# Fitting a nanobody to the helices of ribosomal protein bS20

An asparagine stands out on the helical face of bS20, a protein of the bacterial small ribosomal subunit. Its polar amide sits beside a patch of leucine and isoleucine, and the starting nanobody meets it with both hydrogen bonds and packing. Every structure and binding outcome described here is a computational prediction, not a measurement.

Target sequence: MANHKSAVKRVRQSEERRQRNRARKSRMKTAIKALEEAIDARDRELAAEKLNETISIIAKTASKGVIHRNTASRKISRLTRRVNALKAAESA

Starting nanobody: EVQLVESGGGLVQAGGSLRLSCAASGSISNVLYIGWYRQAPGKQRVVVASIVGGTLELYSNSVKGRFTISRDNAKNTVYLQMNSLKPEDTAVYYCWLLTYSINQYWGQGTQVTVSS

A model of the two together, with the target as the first chain:
């Protein structure tokens, strides 16, 4: 059975974990939005730079358990295809 | 599980060239992301160059035009050709691999030192 000190510590640690997870999810959403804006503006150099950063952020968010790995894989793959299509359009 | 081993680091004069290698213990032909990060003293580890989705090559602005990422799938090795090196490129360089199931693997790093 846990004593009072152990229970208080678990509540505090749970609250701190929840705040970190919310911040990680917000950072990921901000990165995705910035990348999507670069893609929509057809800014190929910015989109490439943002894709690198965004992939790292999504992968870290999944490794911390904030989003499911399947969700992370789909987000990365779809964003990569959009950037790849933008680069291919330049060649044409 | 994949193990990554970097090599090719060393001391070089500004303006010189180095080629880094990252040998993987397994196939790299079907991974979501493989590439190079670097960490300068007192700084965070940042991306340098990568290959995404098998074909899309990405570079940070600080190395674009000077560094070239490539790979040899038969040897399960990824390379970073670094030309026109500057003192600012001094860092420990890490290879990073991300699978489609979001498993991440890092190498132990190789030191690159560029003297002025």
């Amino acid at each position: 059975m846990a004593n009072h000190k152990s229970a208080v510590k678990r509540v505090r640690q749970s609250e701190e974990r929840r705040q970190r997870n919310r911040a990680r999810k917000s950072r990921m959403k901000t990165a995705i939005k910035a990348l999507e804006e670069a893609i929509d503006a057809r800014d190929r150099e910015l989109a490439a730079e943002k894709l690198n950063e965004t992939i790292s952020i999504i992968a870290k968010t999944a490794s911390k358990g904030v989003i499911h790995r399947n969700t992370a894989s789909r987000k990365i793959s779809r964003l990569t295809r959009r950037v790849n299509a933008l680069k291919a359009a330049e060649s044409a | 599980e994949v193990q990554l081993v970097e090599s090719g680091g060393g001391l070089v004069q500004a303006g010189g060239s180095l080629r880094l290698s990252c040998a993987a213990s397994g196939s790299i032909s079907n991974v979501l992301y493989i590439g190079w990060y670097r960490q300068a003293p007192g700084k965070q580890r940042v991306v340098v160059a990568s290959i995404v989705g098998g074909t899309l090559e990405l570079y940070s602005n600080s190395v674009k035009g000077r560094f070239t990422i490539s790979r040899d799938n038969a040897k399960n090795t990824v390379y970073l050709q670094m030309n026109s090196l500057k003192p600012e490129d001094t860092a420990v360089y890490y290879c990073w691999l991300l699978t489609y199931s979001i498993n991440q693997y890092w190498g132990q790093g190789t030191q690159v030192t560029v003297s002025s």

Residues are numbered sequentially along each chain, without an antibody numbering scheme. The asparagine is target N52, initially surrounded by binder Y33, V47, S50 and L58. Each variant is made from and compared with the template, meaning the best design so far.

## 1. L56I and Y100I

In the binder, L56 of CDR2 rests against target V83 and K87, while Y100 of CDR3 makes a backbone hydrogen bond to target S73. Both become isoleucine. The variant is expected to be a weaker binder and is dropped. Its placement on the target is too uncertain to read contacts from. Isoleucine branches close to the backbone and may fit poorly at either site, but the effects cannot be separated.

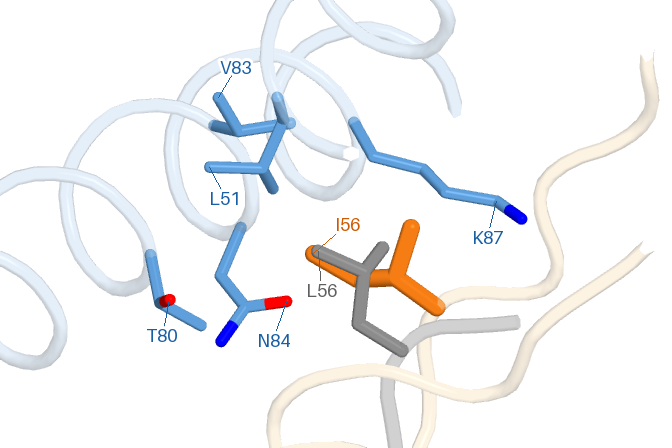
Binder L56I near target V83, N84 and K87, with the old side chain gray, the new one orange and target residues blue. Throughout, dashed lines are the polar contacts of just the one model drawn; only those that persist from model to model count as bonds in the text.

## 2. E57Y and S101K

Binder E57 in CDR2 only grazes target K87, and S101 in CDR3 is equally marginal to target R69. With tyrosine and lysine in their places, predicted affinity is higher, and both mutations enter the template. The new side chains remain peripheral, so the contacts do not explain the gain.

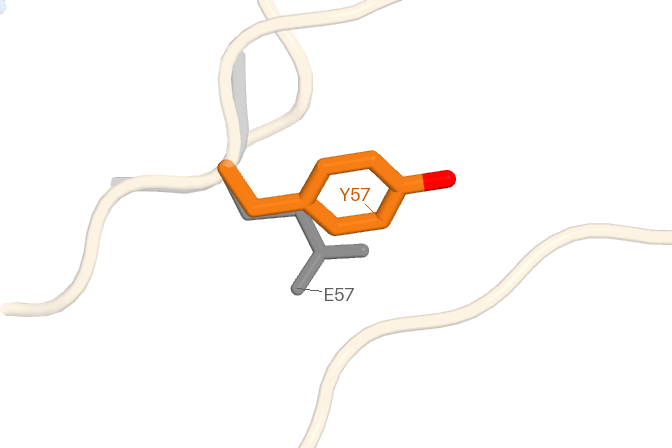
Binder E57Y, with no target residue near enough to be drawn.

## 3. L98I

Binder L98 in CDR3 lies against target A59. Replacing it with isoleucine is predicted to destabilize the complex, so leucine stays. I98 only brushes target I55 and A59. The side chains are the same size, but leucine branches farther out, which probably helps it reach the small alanine.

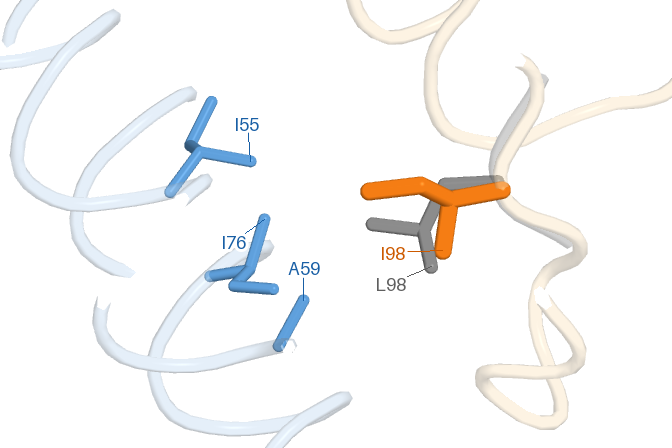
Binder L98I with target I55, A59 and I76.

## 4. L32F and N103R

These mutations replace binder L32 in CDR1, which packs against target I76, and N103 in CDR3, now at the fringe of target R69. Predicted affinity is lower, and neither is kept. F32 reaches target T80 as well as I76, while R103 brings a positive charge close to R69. Repulsion is a plausible cost, though this pair cannot establish it.

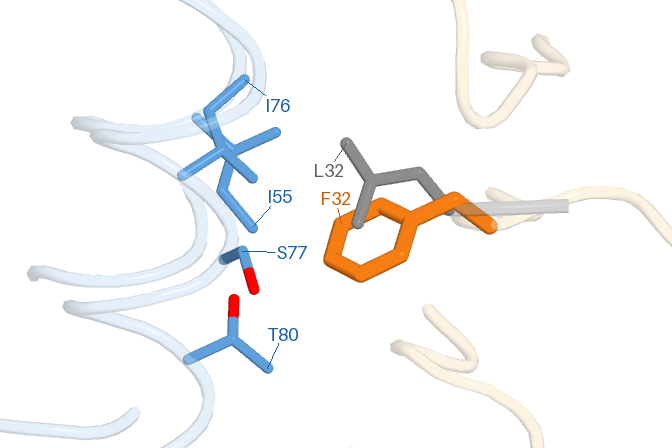
Binder L32F with target I55, I76, S77 and T80.

## 5. S50G

Binder S50 in CDR2 forms a hydrogen bond with target N52, and glycine removes its side chain. The variant is expected to be a stronger binder and becomes the template. G50 has almost no contact with N52. A hydrogen bond need not be a net benefit: serine may hold the asparagine or neighboring binder residues in a less favorable arrangement.

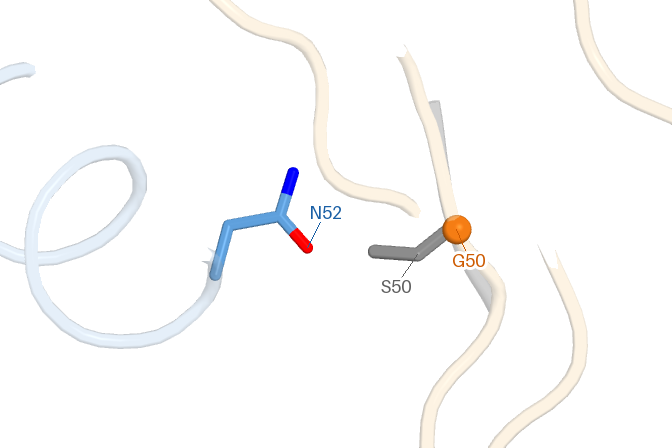
Binder S50G beside target N52.

## 6. W96L

Binder W96, at the base of CDR3, spreads across target I55, S56 and A59. Leucine here is predicted to destabilize the complex severely, and tryptophan is retained. L96 keeps no consistent contact with the target. It is hydrophobic too, but apparently cannot replace the reach and broad surface of the indole ring.

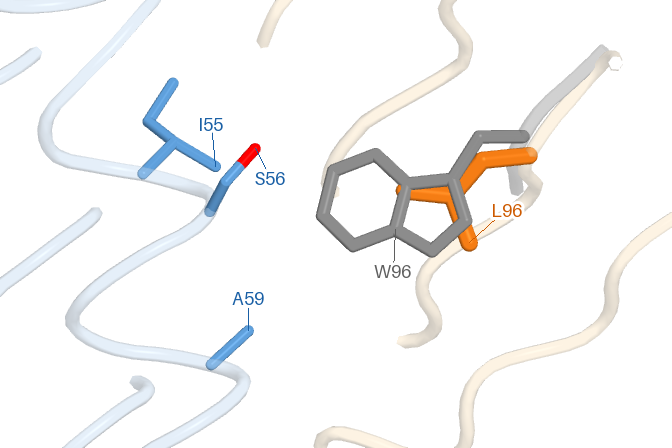
Binder W96L with target I55, S56 and A59.

## 7. L32F

Binder L32, still against target I76, becomes phenylalanine on its own. Predicted affinity is essentially unchanged, so the template keeps leucine. The ring adds contact with target S73 and S77, small polar residues that may offer it little. This casts suspicion on N103R in variant 4, although the template has since changed.

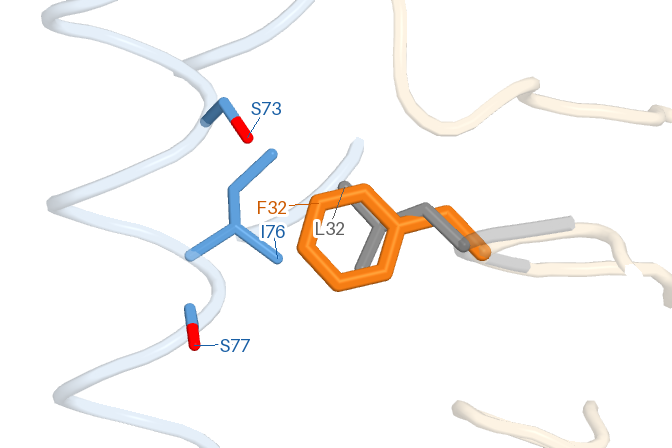
Binder L32F with target S73, I76 and S77.

## 8. V52S

In CDR2, binder V52 packs against target I55 and T80. Serine in its place is predicted to stabilize the complex, and it joins the template. S52 gives up I55 but stays against T80 and hydrogen-bonds to it, while binder T55 gains a hydrogen bond to target N84. The small hydroxyl side chain suits threonine and may let the loop settle more closely against this helix.

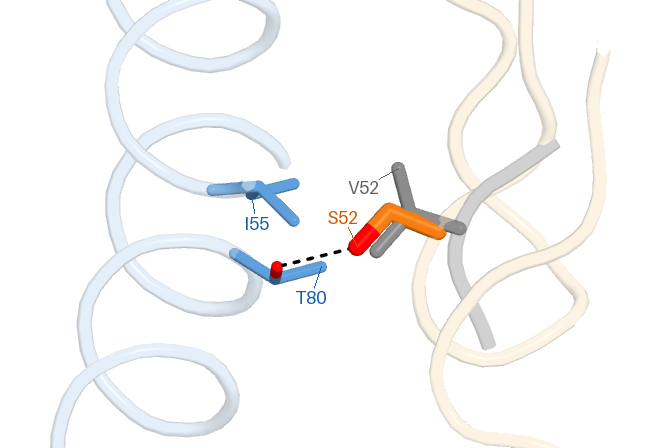
Binder V52S with target I55 and T80.

## 9. L32F and N103R with S52

The pair is now applied to the template carrying S52, where binder L32 touches target I76 and N103 has no persistent partner. The variant is expected to be a weaker binder and is set aside. F32 covers target S73, I76 and S77, and R103 finds no stable contact. Binder V47 gains packing with target E53, but S52 and L56 lose their packing on target T80, and T55 loses its bond to target N84. That loosening of CDR2 may explain the decline.

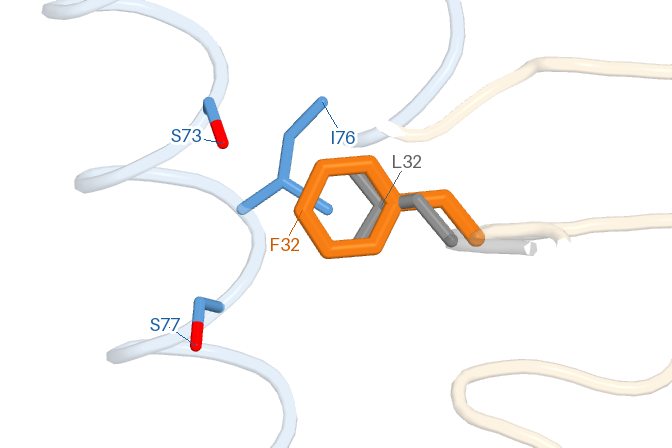
Binder L32F, from the paired mutations, with target S73, I76 and S77.

## 10. L32F with S52

Here phenylalanine alone replaces binder L32, the partner of target I76. Predicted affinity is lower, and leucine remains. The ring again spans target S73, I76 and S77, and the same CDR2 contacts disappear, despite a hydrogen bond gained between binder N103 and target R69. Arginine is therefore not needed for this loss. The ring, tolerated earlier, seems to conflict with the CDR2 arrangement that S52 supports.

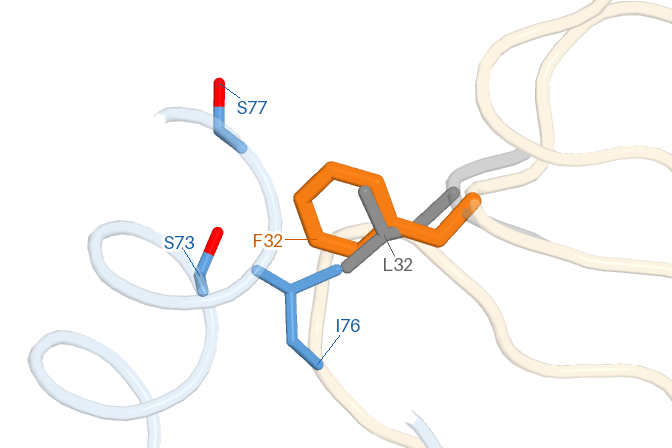
The single binder mutation L32F with target S73, I76 and S77.

## 11. G50S

Binder G50, which scarcely meets target N52, reverts to serine. The result is expected to be a much weaker binder and is not adopted. S50 regains its hydrogen bond to N52, but binder Y33 leaves N52 to bond with target T80 and pack against T80 and I76. Binder S52 loses its bond to T80, and framework Y37 loses contact with target S56. Serine appears to displace a useful network while offering little in return.

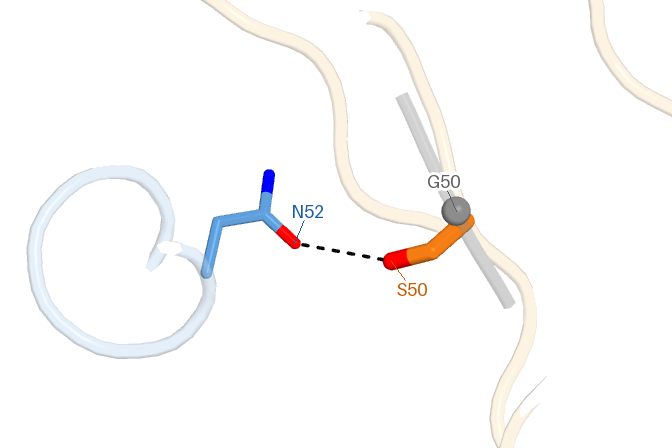
Binder G50S beside target N52.

## 12. I102N

Binder I102 in CDR3 lies across target R69, A72 and S73. Asparagine here is predicted to destabilize the complex, so isoleucine stays. N102 holds on to R69 alone, and new contacts elsewhere, binder L32 with target S77 and binder K64 with target E45, do not compensate. A polar amide is probably a poor cover for the alanine and the nonpolar stem of the arginine.

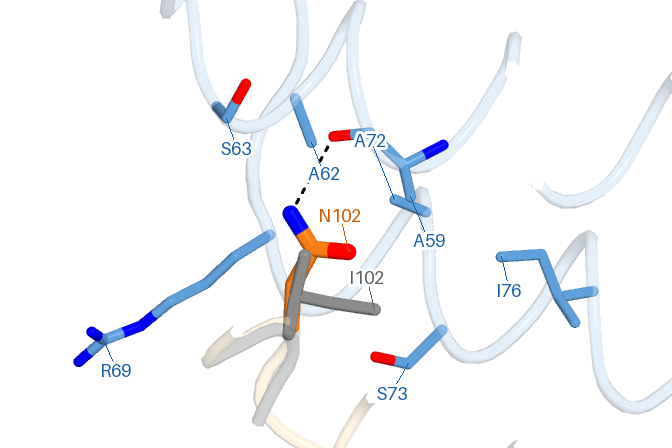
Binder I102N with surrounding target residues, including R69, A72 and S73.

## 13. K101W

Binder K101, only lightly in touch with target R69, becomes tryptophan. Predicted affinity stays about level, and the template is unchanged. W101 is just as peripheral, so its large ring seems to find nothing to cover.

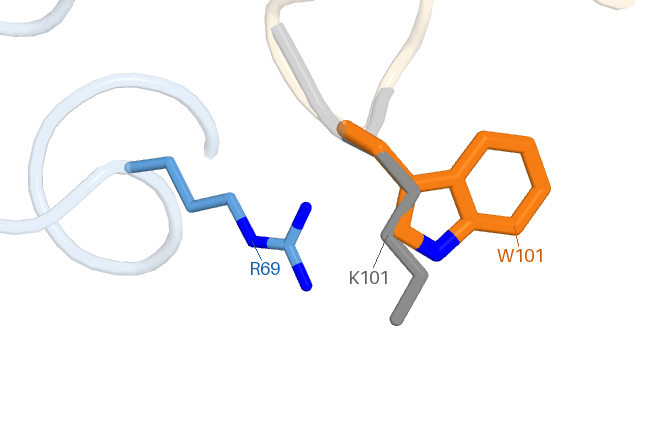
Binder K101W near target R69.

## 14. G50R

Arginine replaces binder G50 at the edge of target N52. The variant is expected to bind about as well as the template, which keeps glycine. R50 hydrogen-bonds to target N52, including its backbone, and to S56, and packs against I55. As with serine, binder Y33 moves from N52 to T80, and the bond from binder S52 and the packing of binder Y37 are lost. Arginine's wider contacts probably repay that loss where serine's cannot, so small size is not the rule here.

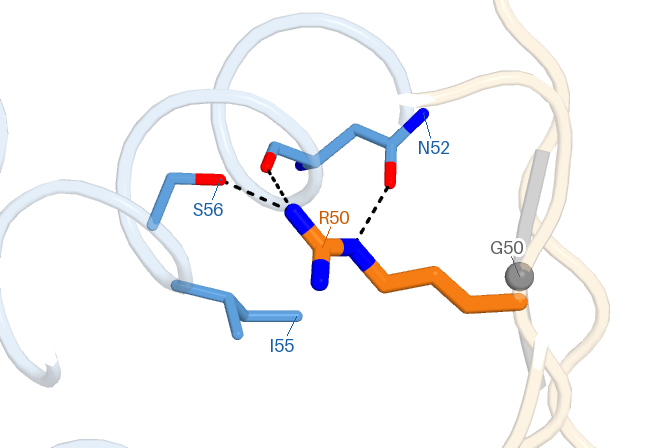
Binder G50R with target N52, I55 and S56.

## 15. Y33M and L58V

Binder Y33 in CDR1 hydrogen-bonds to target N52 and leans on I55, while L58 in CDR2 packs against target A48, L51 and N52. With methionine and valine substituted, predicted affinity is far lower, and both are discarded. No reliable binding geometry emerges. Methionine lacks the hydroxyl and valine has a shorter reach, so either or both could undermine the contacts around N52.

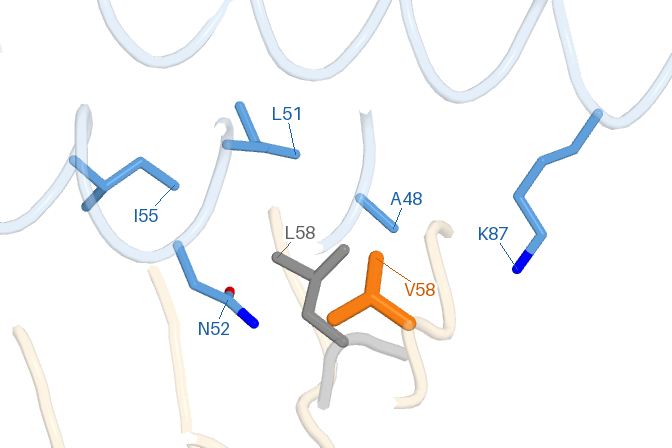
Binder L58V with target residues including A48, L51 and N52.

## 16. G50S and N103R

Binder G50 hardly contacts target N52, and N103 has no regular partner. Changing them to serine and arginine is predicted to destabilize the complex greatly, and the template stands. S50 bonds to N52, binder Y33 again switches to target T80, and the same S52 and Y37 contacts vanish. R103 stays unengaged. Variant 11 suggests that G50S is enough to account for the drop.

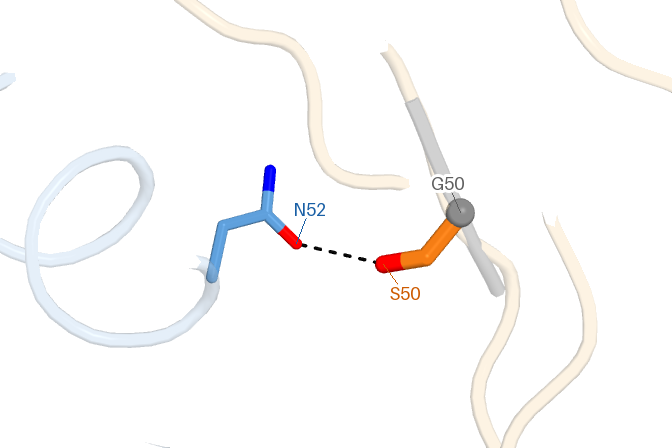
Binder G50S, from the paired mutations, beside target N52.

## 17. K101S

Binder K101, on the margin of target R69, returns to serine. This is predicted to leave the complex about as stable as before, and lysine is kept. S101 remains marginal, although binder N103 gains a hydrogen bond to R69. The tolerance at position 101 hints that E57Y supplied the gain in variant 2, but that mutation is never tested alone.

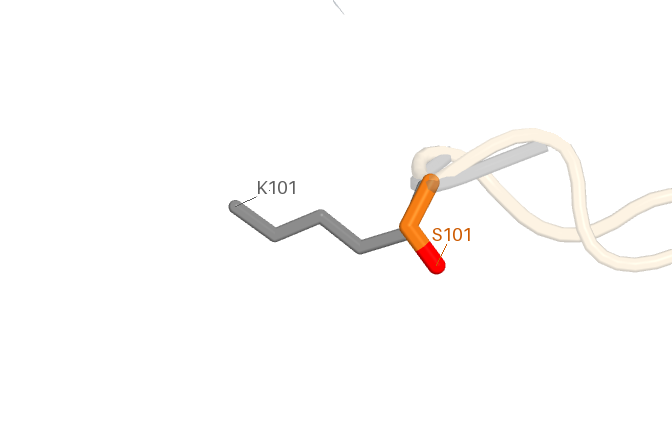
Binder K101S, with no target residue close enough to appear.

## 18. Y100W

Tryptophan replaces binder Y100, whose backbone hydrogen-bonds to target S73. Predicted affinity is much the same, so tyrosine stays. W100 preserves the bond and adds packing against target S77, while binder V47 picks up target E53. A backbone bond can survive a side-chain swap, and the extra ring surface apparently adds little.

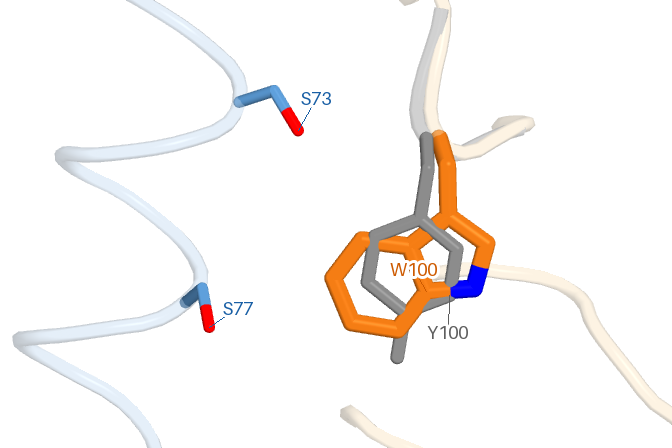
Binder Y100W with target S73 and S77.

## What the predictions favor on bS20

The best design is variant 8, carrying S50G, V52S, E57Y and S101K. It is expected to be a much stronger binder than the starting nanobody, and its interface is modelled with confidence.

Final nanobody: EVQLVESGGGLVQAGGSLRLSCAASGSISNVLYIGWYRQAPGKQRVVVAGISGGTLYLYSNSVKGRFTISRDNAKNTVYLQMNSLKPEDTAVYYCWLLTYKINQYWGQGTQVTVSS

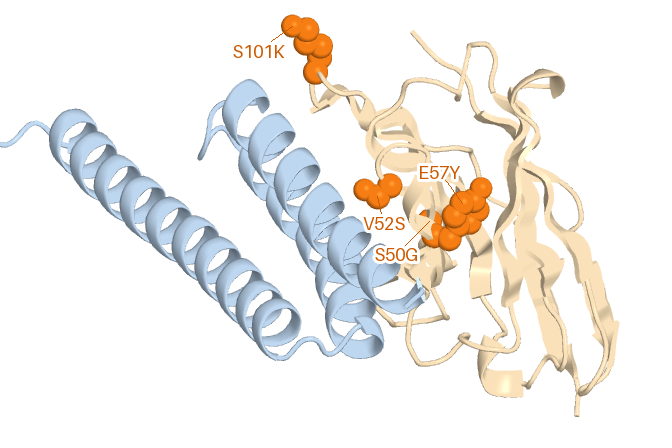
The final complex, with the target pale blue, the binder pale orange and side chains that differ from the start as orange spheres.

The predictions favor a broad aromatic at binder position 96 over target I55, S56 and A59, leucine at 98 against A59, and a hydrophobic side chain at 102 across R69, A72 and S73. Around target N52, they favor keeping binder Y33 and L58, though these are only tested together. Glycine at 50 lets Y33 bond to N52, and arginine offers a comparable alternative through different contacts.

Target T80 is better served by serine than valine at binder position 52, with binder T55 bonding to N84 and L56 packing nearby. The framework contributes too, although its roles are untested: binder Y37 meets target S56, N61 bonds to E49, and K64 forms a salt bridge with E45. Binder position 101 is permissive, and 100 accepts either aromatic tried.

The mutations to avoid, on these predictions, are serine at 50, leucine at 96, isoleucine at 98, asparagine at 102, and phenylalanine at 32 once S52 is present. Arginine at 103 shows no benefit. An added contact deserves caution whenever it disturbs the arrangement around target N52 and T80.